The surface this nanobody covers is a helical face of prefoldin subunit alpha from Ignisphaera, where nonpolar side chains lie among charged and polar ones. All the structures and binding outcomes here are computed predictions, not experimental measurements.

Target sequence: MSIEDRKKLEEAINEITAQLNELREAIQMVQNRIAAISSELNELRLAFETLNTIEKYGGQREALLALDRRGYAYIRANITVSDRAIVHIGQDIYVSLPLDKAKSVLSMRERDLLSALREAEAEFRKLNDIYTQLQKKLQEYVTALTQQQQSQHTAG

Starting nanobody: QVQLQESGGGLVQAGGSLRLSCAASRSIYGVKSMNWYRQPPGMQRELVATIRSSGNTKYADSVKGRFTISRDRARNTVYLQMNSLKPEDTGVYYCNADLSLVGLDYDDDYWGQGTQVTVSS

Backbone model:
Amino acid sequence: MSIEDRKKLEEAINEITAQLNELREAIQMVQNRIAAISSELNELRLAFETLNTIEKYGGQREALLALDRRGYAYIRANITVSDRAIVHIGQDIYVSLPLDKAKSVLSMRERDLLSALREAEAEFRKLNDIYTQLQKKLQEYVTALTQQQQSQHTAG
Amino acid sequence: QVQLQESGGGLVQAGGSLRLSCAASRSIYGVKSMNWYRQPPGMQRELVATIRSSGNTKYADSVKGRFTISRDRARNTVYLQMNSLKPEDTGVYYCNADLSLVGLDYDDDYWGQGTQVTVSS
Repeated sequence: MSIEDRKKLEEAINEITAQLNELREAIQMVQNRIAAISSELNELRLAFETLNTIEKYGGQREALLALDRRGYAYIRANITVSDRAIVHIGQDIYVSLPLDKAKSVLSMRERDLLSALREAEAEFRKLNDIYTQLQKKLQEYVTALTQQQQSQHTAG
Repeated sequence: QVQLQESGGGLVQAGGSLRLSCAASRSIYGVKSMNWYRQPPGMQRELVATIRSSGNTKYADSVKGRFTISRDRARNTVYLQMNSLKPEDTGVYYCNADLSLVGLDYDDDYWGQGTQVTVSS
């Protein structure tokens, strides 16, 4: 193998390595997006189930109010449940709606989040496939470089 | 699909500076290079600056020493710092992402809509 041929192979290996780093960063960003969407879906579904429970009971109820998301503290309270809920419709805008309309808004948002999740999951699979293919190419070039070095020693 | 959005163009006097930004709508993968092109009035689009995935940069002779391309991977954004602007720099500036993977049959590219830069004498 000529010095020129060896240099071209080393340049290709360096370029593939840079591209693998880029793909790794992209994969991490998509993983973070999947985690964020999944977390939002979980919170949305909890809100939906709470509305279903409120709809069942209505009127005044004694309840335990959680003071934090981890369950460290509760207070006992009497809750007056109306036939309306205040829901987030986007861009920090909240509206008061009848319970059936509030549930419809939450259902529509769930649909949108599920669509976004499917898109992110498809992107994740595509990126991993590309990463695997590029890793195989890197190994092929590294093997070719190693075999050229061995051929030089045995020929010499 | 990736959408590229340029910003930062405008009217500036000769000798002035502008900083163009190109934000990607989501993470870009398989990037061979990120590029800035410009189209002067009545002329063909021409390459201005390139930044490769390795970090290496290249510039058109007409802008060397005056323009600097850089990339913020965390923000999915590419910048073009344009200093000592001349009337000849007037045109629509386009962001381009050139996707290609070494040794694979994977070629694609994305273009922004462009941002107008006008340099008055």

Numbering is sequential along each chain, without an antibody scheme. At the start, the binder's CDR1 rests Tyr29 on target Leu23, Leu127 and Ile130. In CDR3, Val102 lies against target Ala12, Glu15, Ile16 and Tyr141, while Leu101 and Leu104 share target Leu134. Framework Arg71 and Arg73 form salt bridges to target Glu22. Each variant is a set of binder substitutions judged against the parent, the best design so far.

Q: What happens with glutamate in place of Ser54, methionine in place of Val102 and alanine in place of Gly103?

A: The calculation strongly disfavors this variant and finds no reliable pose. Val102 has the most to lose, and a longer methionine may fit poorly against target Ala12 and Ile16, though the blame cannot be divided.

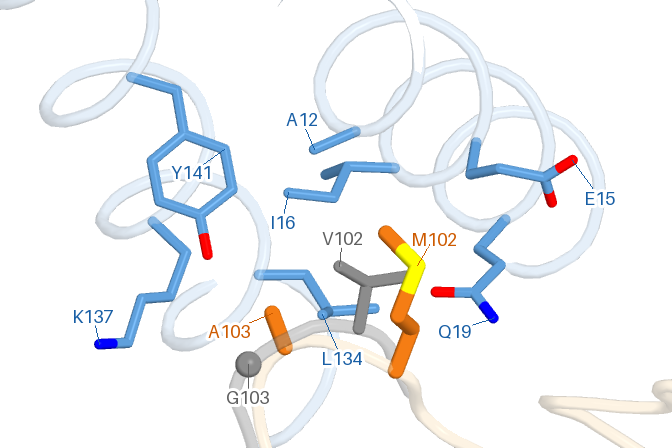
Methionine at 102 and alanine at 103 near target Ala12, Ile16 and Tyr141, with old side chains gray, new ones orange and target residues blue. Throughout, dashed lines are the polar contacts of just the one model drawn; the text follows the consensus of the predictions, so the two can differ.

Q: What about threonine in place of Ser54, asparagine in place of Val102, serine in place of Gly103 and tyrosine in place of Leu104?

A: These are expected to hurt, and the pose is uncertain. Asparagine would bring a polar amide to valine's largely nonpolar site, while tyrosine may crowd target Gln133 and Leu134.

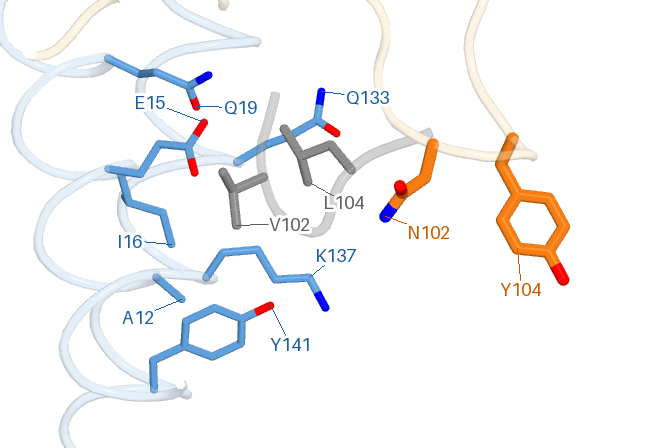
Asparagine at 102 and tyrosine at 104, overlaid on the parent's pose near target Ile16 and Gln133.

Q: Suppose we put valine in place of Arg26, glycine in place of Ser27, phenylalanine in place of Ser100 and isoleucine in place of Val102?

A: The result is computed to be very unfavorable, with no dependable pose. In the parent, the backbones of Ser100 and Val102 hydrogen-bond to target Gln19, an arrangement that added bulk might disturb.

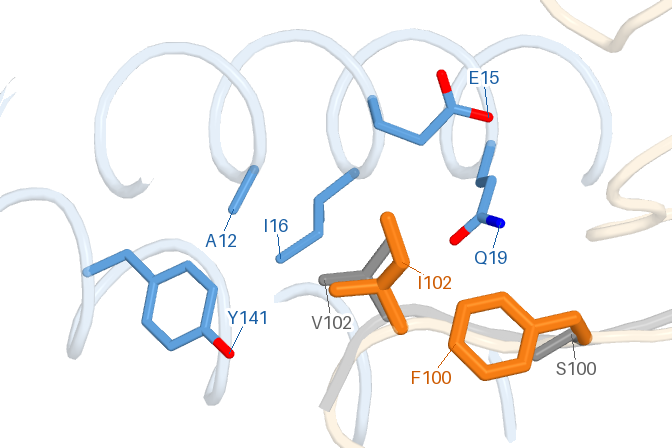
Isoleucine at 102 and phenylalanine at 100 near target Ile16 and Gln19.

Q: How does leucine in place of Tyr29 fare alone?

A: It is disfavored by the calculation, which cannot place the binder with confidence. Leucine is hydrophobic, but probably lacks the reach and flat face with which the ring covers target Leu23, Leu127 and Ile130.

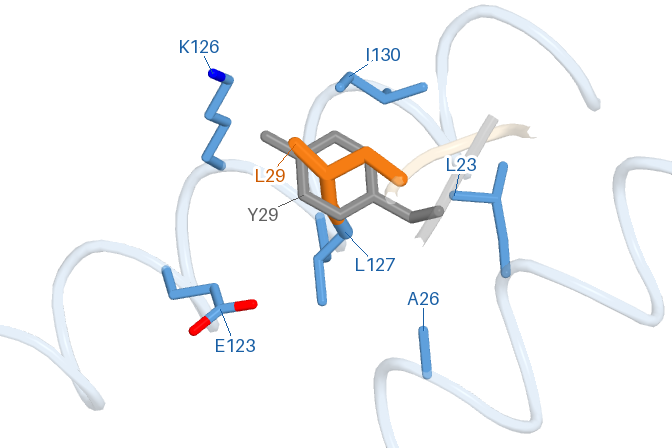
Leucine at 29 near target Leu23, Leu127 and Ile130.

Q: And glutamine in place of Ile28, tryptophan in place of Tyr29 and phenylalanine in place of Ser54?

A: This combination is expected to hurt, leaving the pose unresolved. Ile28 and Ser54 only graze the target, so suspicion falls on tryptophan, whose double ring may be too large for tyrosine's site.

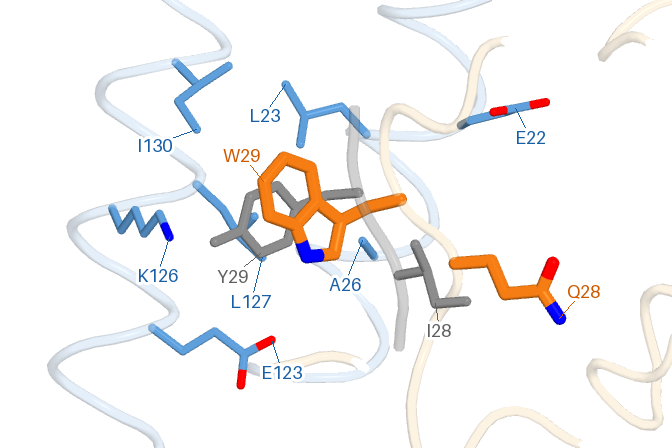
Tryptophan at 29 and glutamine at 28 near target Glu22, Leu23 and Leu127.

Q: What follows from glycine in place of Ser27, valine in place of Tyr29, isoleucine in place of Ser100 and tyrosine in place of Leu104?

A: The variant is computed to be unfavorable and has no trustworthy pose. Valine is shorter even than leucine and may leave target Leu23 and Leu127 uncovered, although the other substitutions could contribute.

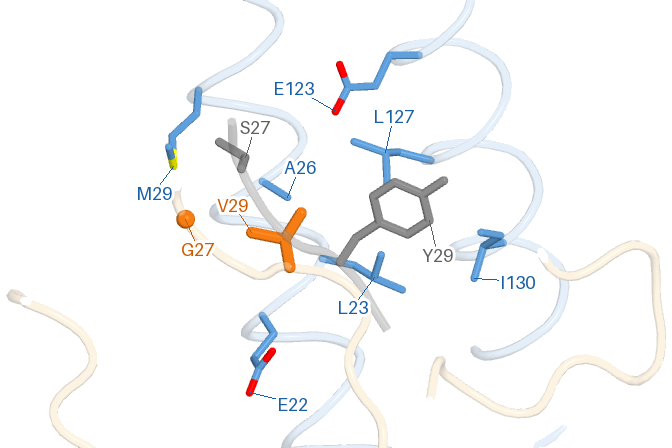
Valine at 29 and glycine at 27 near target Leu23, Met29 and Leu127.

Q: What of glutamate in place of Val102, glutamine in place of Leu104 and valine in place of Tyr106?

A: The calculation disfavors them, and no clear pose emerges. Two nonpolar contact residues turn polar, and the new glutamate would sit near target Glu15, where like charges could repel.

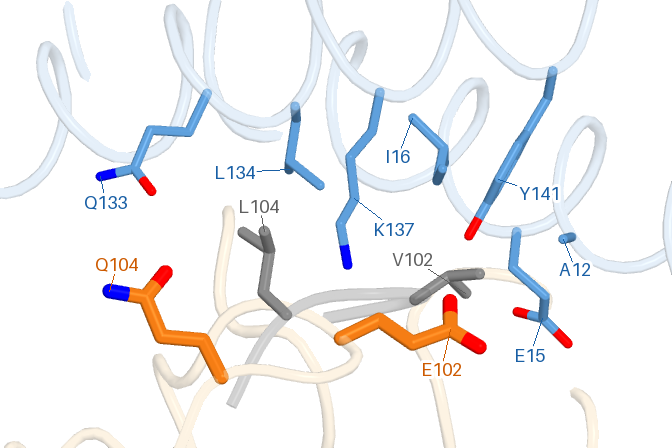
Glutamate at 102 and glutamine at 104 near target Glu15, Ile16 and Leu134.

Q: What does phenylalanine in place of Tyr29 do alone?

A: It is expected to help, and this variant becomes the parent. The ring keeps target Leu23, Leu127 and Ile130 and adds Glu22, while binder Arg26 gains a salt bridge to target Glu123. In this pose the site seems to suit a six-membered ring, which may settle better without its hydroxyl.

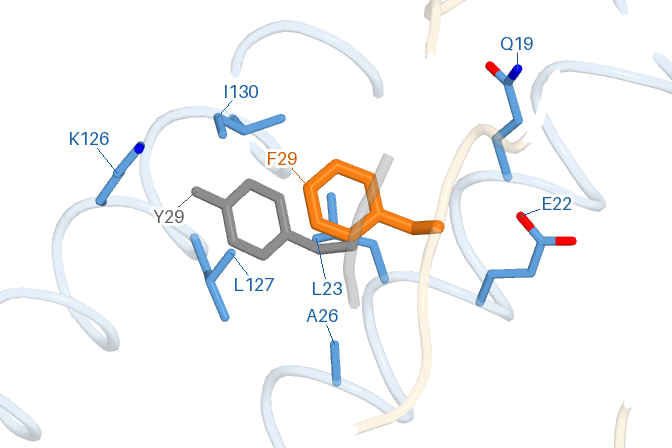
Phenylalanine at 29 near target Glu22, Leu23, Leu127 and Ile130.

Q: And arginine in place of Asn56?

A: This CDR2 substitution is computed to be unfavorable. Neither side chain makes steady contact with the target, so the contacts offer no explanation.

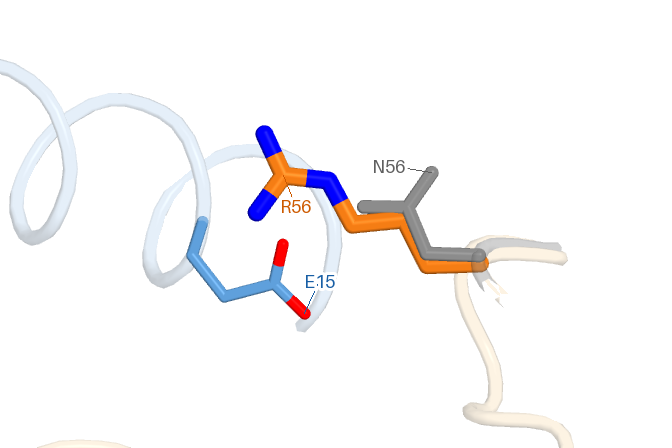
Arginine at 56 with target Glu15, the parent overlaid on the new pose.

Q: How about histidine in place of Ile28, leucine in place of Ser100, glutamine in place of Gly103 and leucine in place of Tyr106?

A: They are expected to hurt considerably, and the pose is in doubt. Of these residues, only Ser100 has a firm contact, through its backbone to target Gln19. Losing glycine might also cost CDR3 a bend it needs.

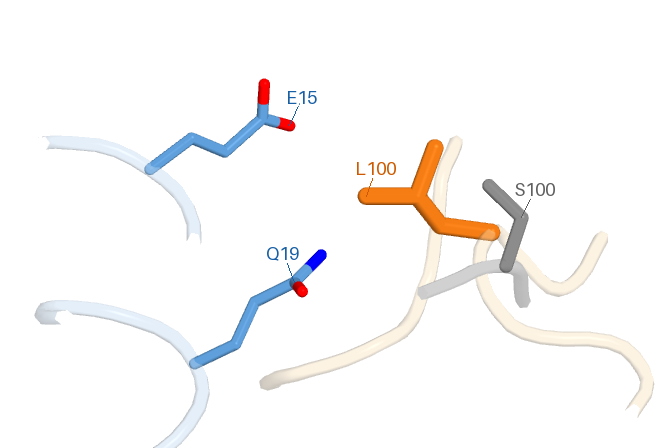
Leucine at 100, overlaid on the parent's pose near target Glu15 and Gln19.

Q: Now consider lysine in place of Arg26, aspartate in place of Ser100, isoleucine in place of Leu101 and valine in place of Leu104: what results?

A: The set is heavily disfavored by the calculation, with no credible pose. Lysine keeps the charge but may not reach target Glu123 as arginine does. Isoleucine and valine branch nearer the backbone than leucine, and may cover target Leu134 less well.

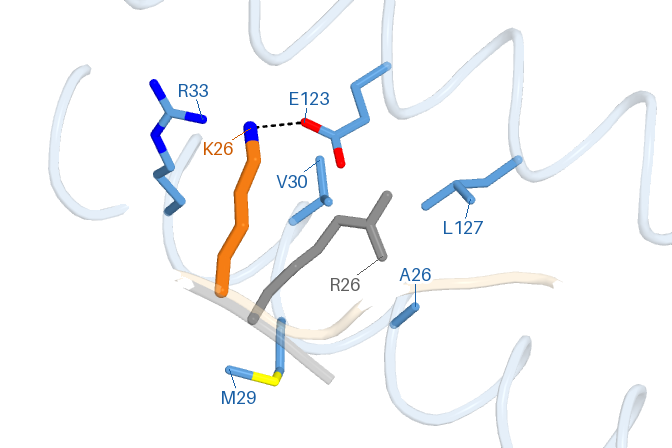
Lysine at 26 near target Met29 and Glu123.

Q: What about isoleucine in place of Phe29, leucine in place of Gly30, phenylalanine in place of Val31 and alanine in place of Val102?

A: These are computed to be highly unfavorable, and the binder finds no settled position. CDR1 loses its ring and gains bulk where Gly30's backbone bonds to target Glu22. Meanwhile, alanine offers target Ala12 and Ile16 less surface.

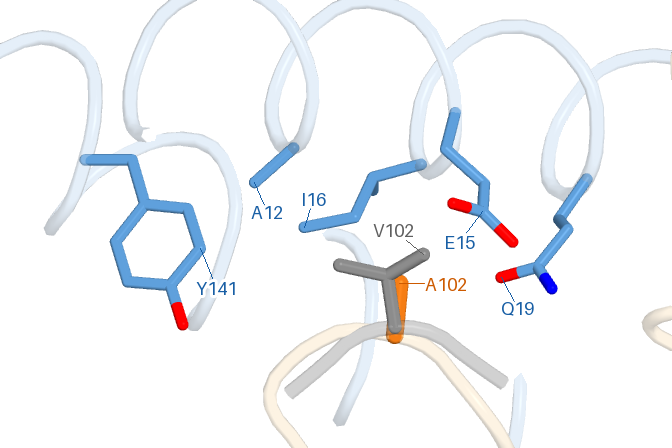
Alanine at 102 near target Ala12, Glu15 and Ile16.

Q: What comes of tyrosine in place of Phe29, valine in place of Ser53, arginine in place of Asn56 and tyrosine in place of Leu101?

A: The calculation favors this variant, which becomes the parent. The pose shifts: Tyr29 moves to target Ala122, Glu123 and Lys126, while Tyr101 takes over Leu23 and Ile130 and keeps Gln19 and Leu134.

CDR2 now engages. Val53 meets target Glu22 and Leu23, Arg56 forms salt bridges with Glu22 and Glu25, and binder Arg52 and Ser54 also bond to Glu22. This apparently outweighs losing Arg26's salt bridge and the backbone bonds from Gly30 and Ser100. No substitution can take sole credit, but Arg56, unfavorable alone, seems to need this setting to reach its acidic partners.

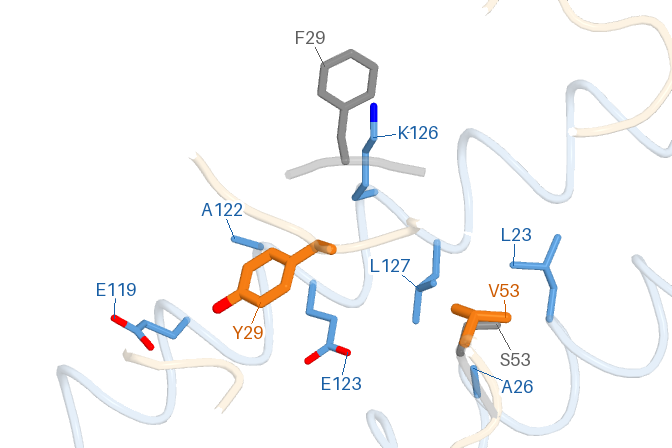
Tyrosine at 29 and valine at 53 near target Leu23, Glu123 and Lys126, the parent overlaid on the new pose.

Q: What happens with threonine in place of Arg52, leucine in place of Tyr101, isoleucine in place of Val102 and glycine in place of Tyr106?

A: Together they are expected to hurt badly, and no pose is convincing. Arg52's salt bridge to target Glu22 is no longer possible, and leucine probably cannot span target Leu23, Ile130 and Leu134 as Tyr101 does.

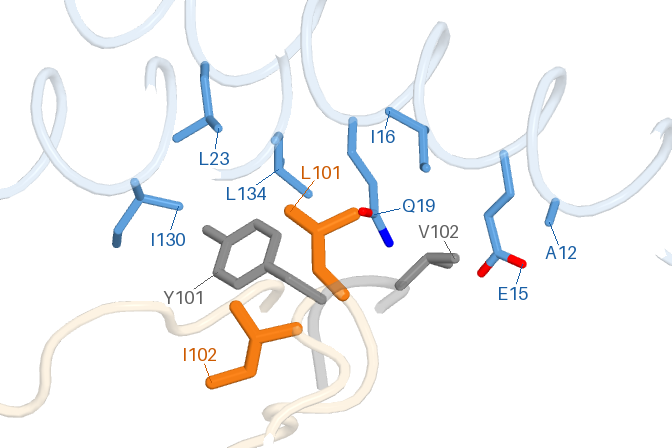
Isoleucine at 102 and leucine at 101, overlaid on the parent's pose near target Ile16, Leu23 and Leu134.

Q: And glutamine in place of Arg52, tyrosine in place of Ser54, lysine in place of Leu104 and leucine in place of Tyr106?

A: This variant is strongly disfavored by the calculation and adopts a different pose. Positions 52 and 54 both leave target Glu22, with Tyr54 moving to Asn14, Glu15 and Ala18. Lys104 loses leucine's hold on target Gln133 and Leu134, and Leu106's new contacts with Asp129, Ile130 and Gln133 apparently do not compensate.

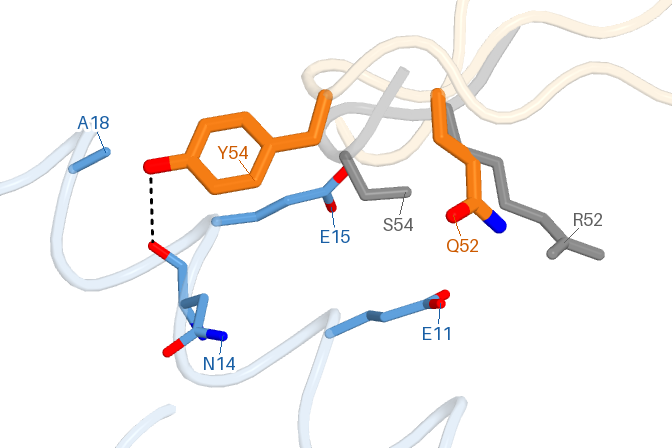
Tyrosine at 54 and glutamine at 52 near target Asn14, Glu15 and Ala18, the parent overlaid on the new pose.

Q: Suppose we put serine in place of Gly30, isoleucine in place of Arg52, aspartate in place of Tyr106 and glutamate in place of Asp108?

A: The outcome is computed to be favorable, giving a new parent. Ser30 rests on target Lys126, while Tyr29 lets go of it and of Ala122. Ile52 still lies against target Glu22, so the salt bridge from this position appears dispensable. Neither new acid touches the target steadily, and the contacts do not single out a cause for the gain.

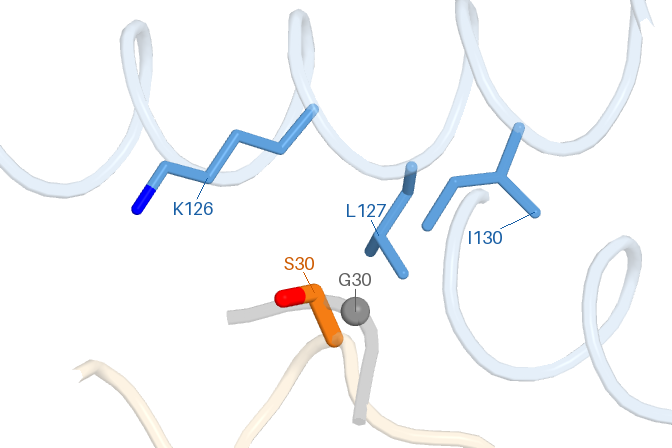
Serine at 30 near target Lys126, Leu127 and Ile130.

Q: What about glutamate in place of Arg26, asparagine in place of Leu99 and isoleucine in place of Ser100?

A: These are expected to help and are carried forward. Glu26 and Asn99 only brush target Lys126, and Ile100, like serine before it, hardly reaches Gln19. The benefit may be indirect: binder Ser27 gains a hydrogen bond to target Glu123 and Ser30 settles against it, although Tyr29 loses that contact and Val53 leaves Glu22 and Leu23.

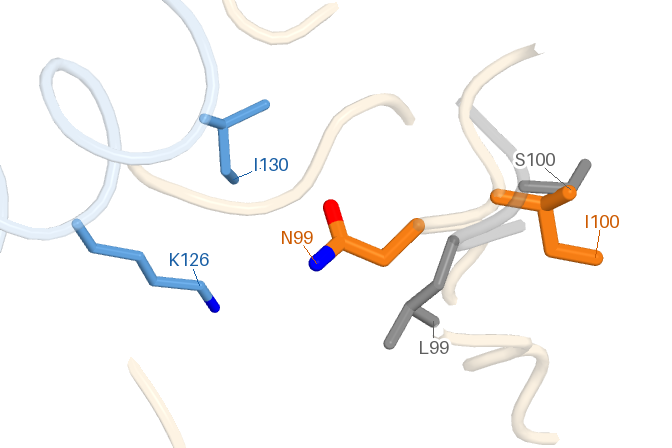
Isoleucine at 100 and asparagine at 99, shown with target Lys126 and Ile130.

Q: How does the binder take leucine in place of Val53, tyrosine in place of Ser54, histidine in place of Arg56 and phenylalanine in place of Tyr101?

A: The calculation disfavors this by a wide margin and yields no secure pose. Histidine, shorter and mostly neutral, is unlikely to keep Arg56's salt bridges to target Glu22 and Glu25. Larger side chains may also spoil Ser54's hydrogen bond to Glu22 and Val53's fit against Ala26.

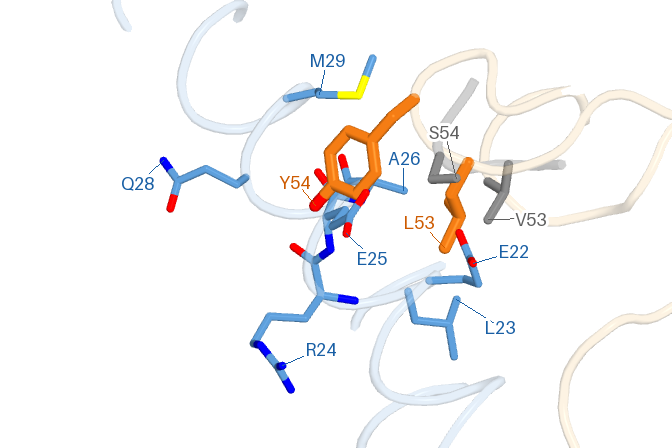
Tyrosine at 54 and leucine at 53, overlaid on the parent's pose near target Glu22, Glu25 and Ala26.

The best design overall is therefore the parent that gained Glu26, Asn99 and Ile100. The calculation strongly favors it over the start and models its interface with confidence.

Final nanobody: QVQLQESGGGLVQAGGSLRLSCAASESIYSVKSMNWYRQPPGMQRELVATIIVSGRTKYADSVKGRFTISRDRARNTVYLQMNSLKPEDTGVYYCNADNIYVGLDDDEDYWGQGTQVTVSS

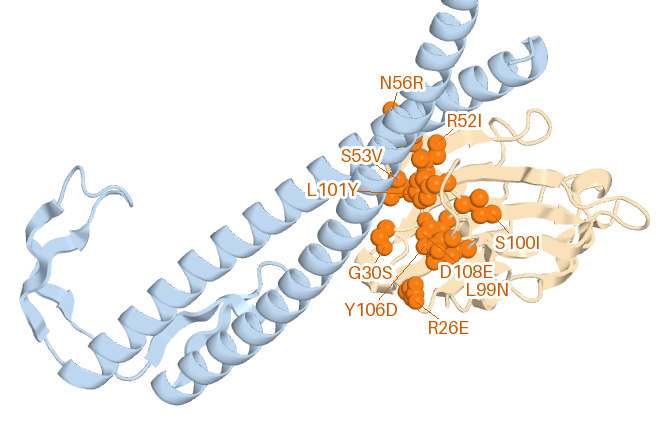
The final complex, with the target pale blue, the binder pale orange and side chains that differ from the start as orange spheres.

So what does this target want? The predictions favor a six-membered aromatic ring over its Leu23 and Ile130, supplied first by binder position 29 and finally by Tyr101. Beside that ring, they favor compact Val102 against target Ala12, Glu15 and Ile16, and Leu104 against Gln133 and Leu134. Every variant altering either residue is disfavored, though neither is changed alone.

At target Glu22 and Glu25, the predictions favor a long positive side chain, Arg56, provided the pose brings it within reach. Small Ser54 donates a hydrogen bond, and nonpolar Ile52 and Val53 rest on target Glu22 and Ala26. Around target Glu123, they favor the small polar Ser27 and Ser30 and a salt bridge from framework Arg73, despite its closeness to target Arg33.

The predictions argue against trading the central ring for an aliphatic side chain and, more tentatively, against polar or charged residues at 102 and 104 or a bulky ring at 54.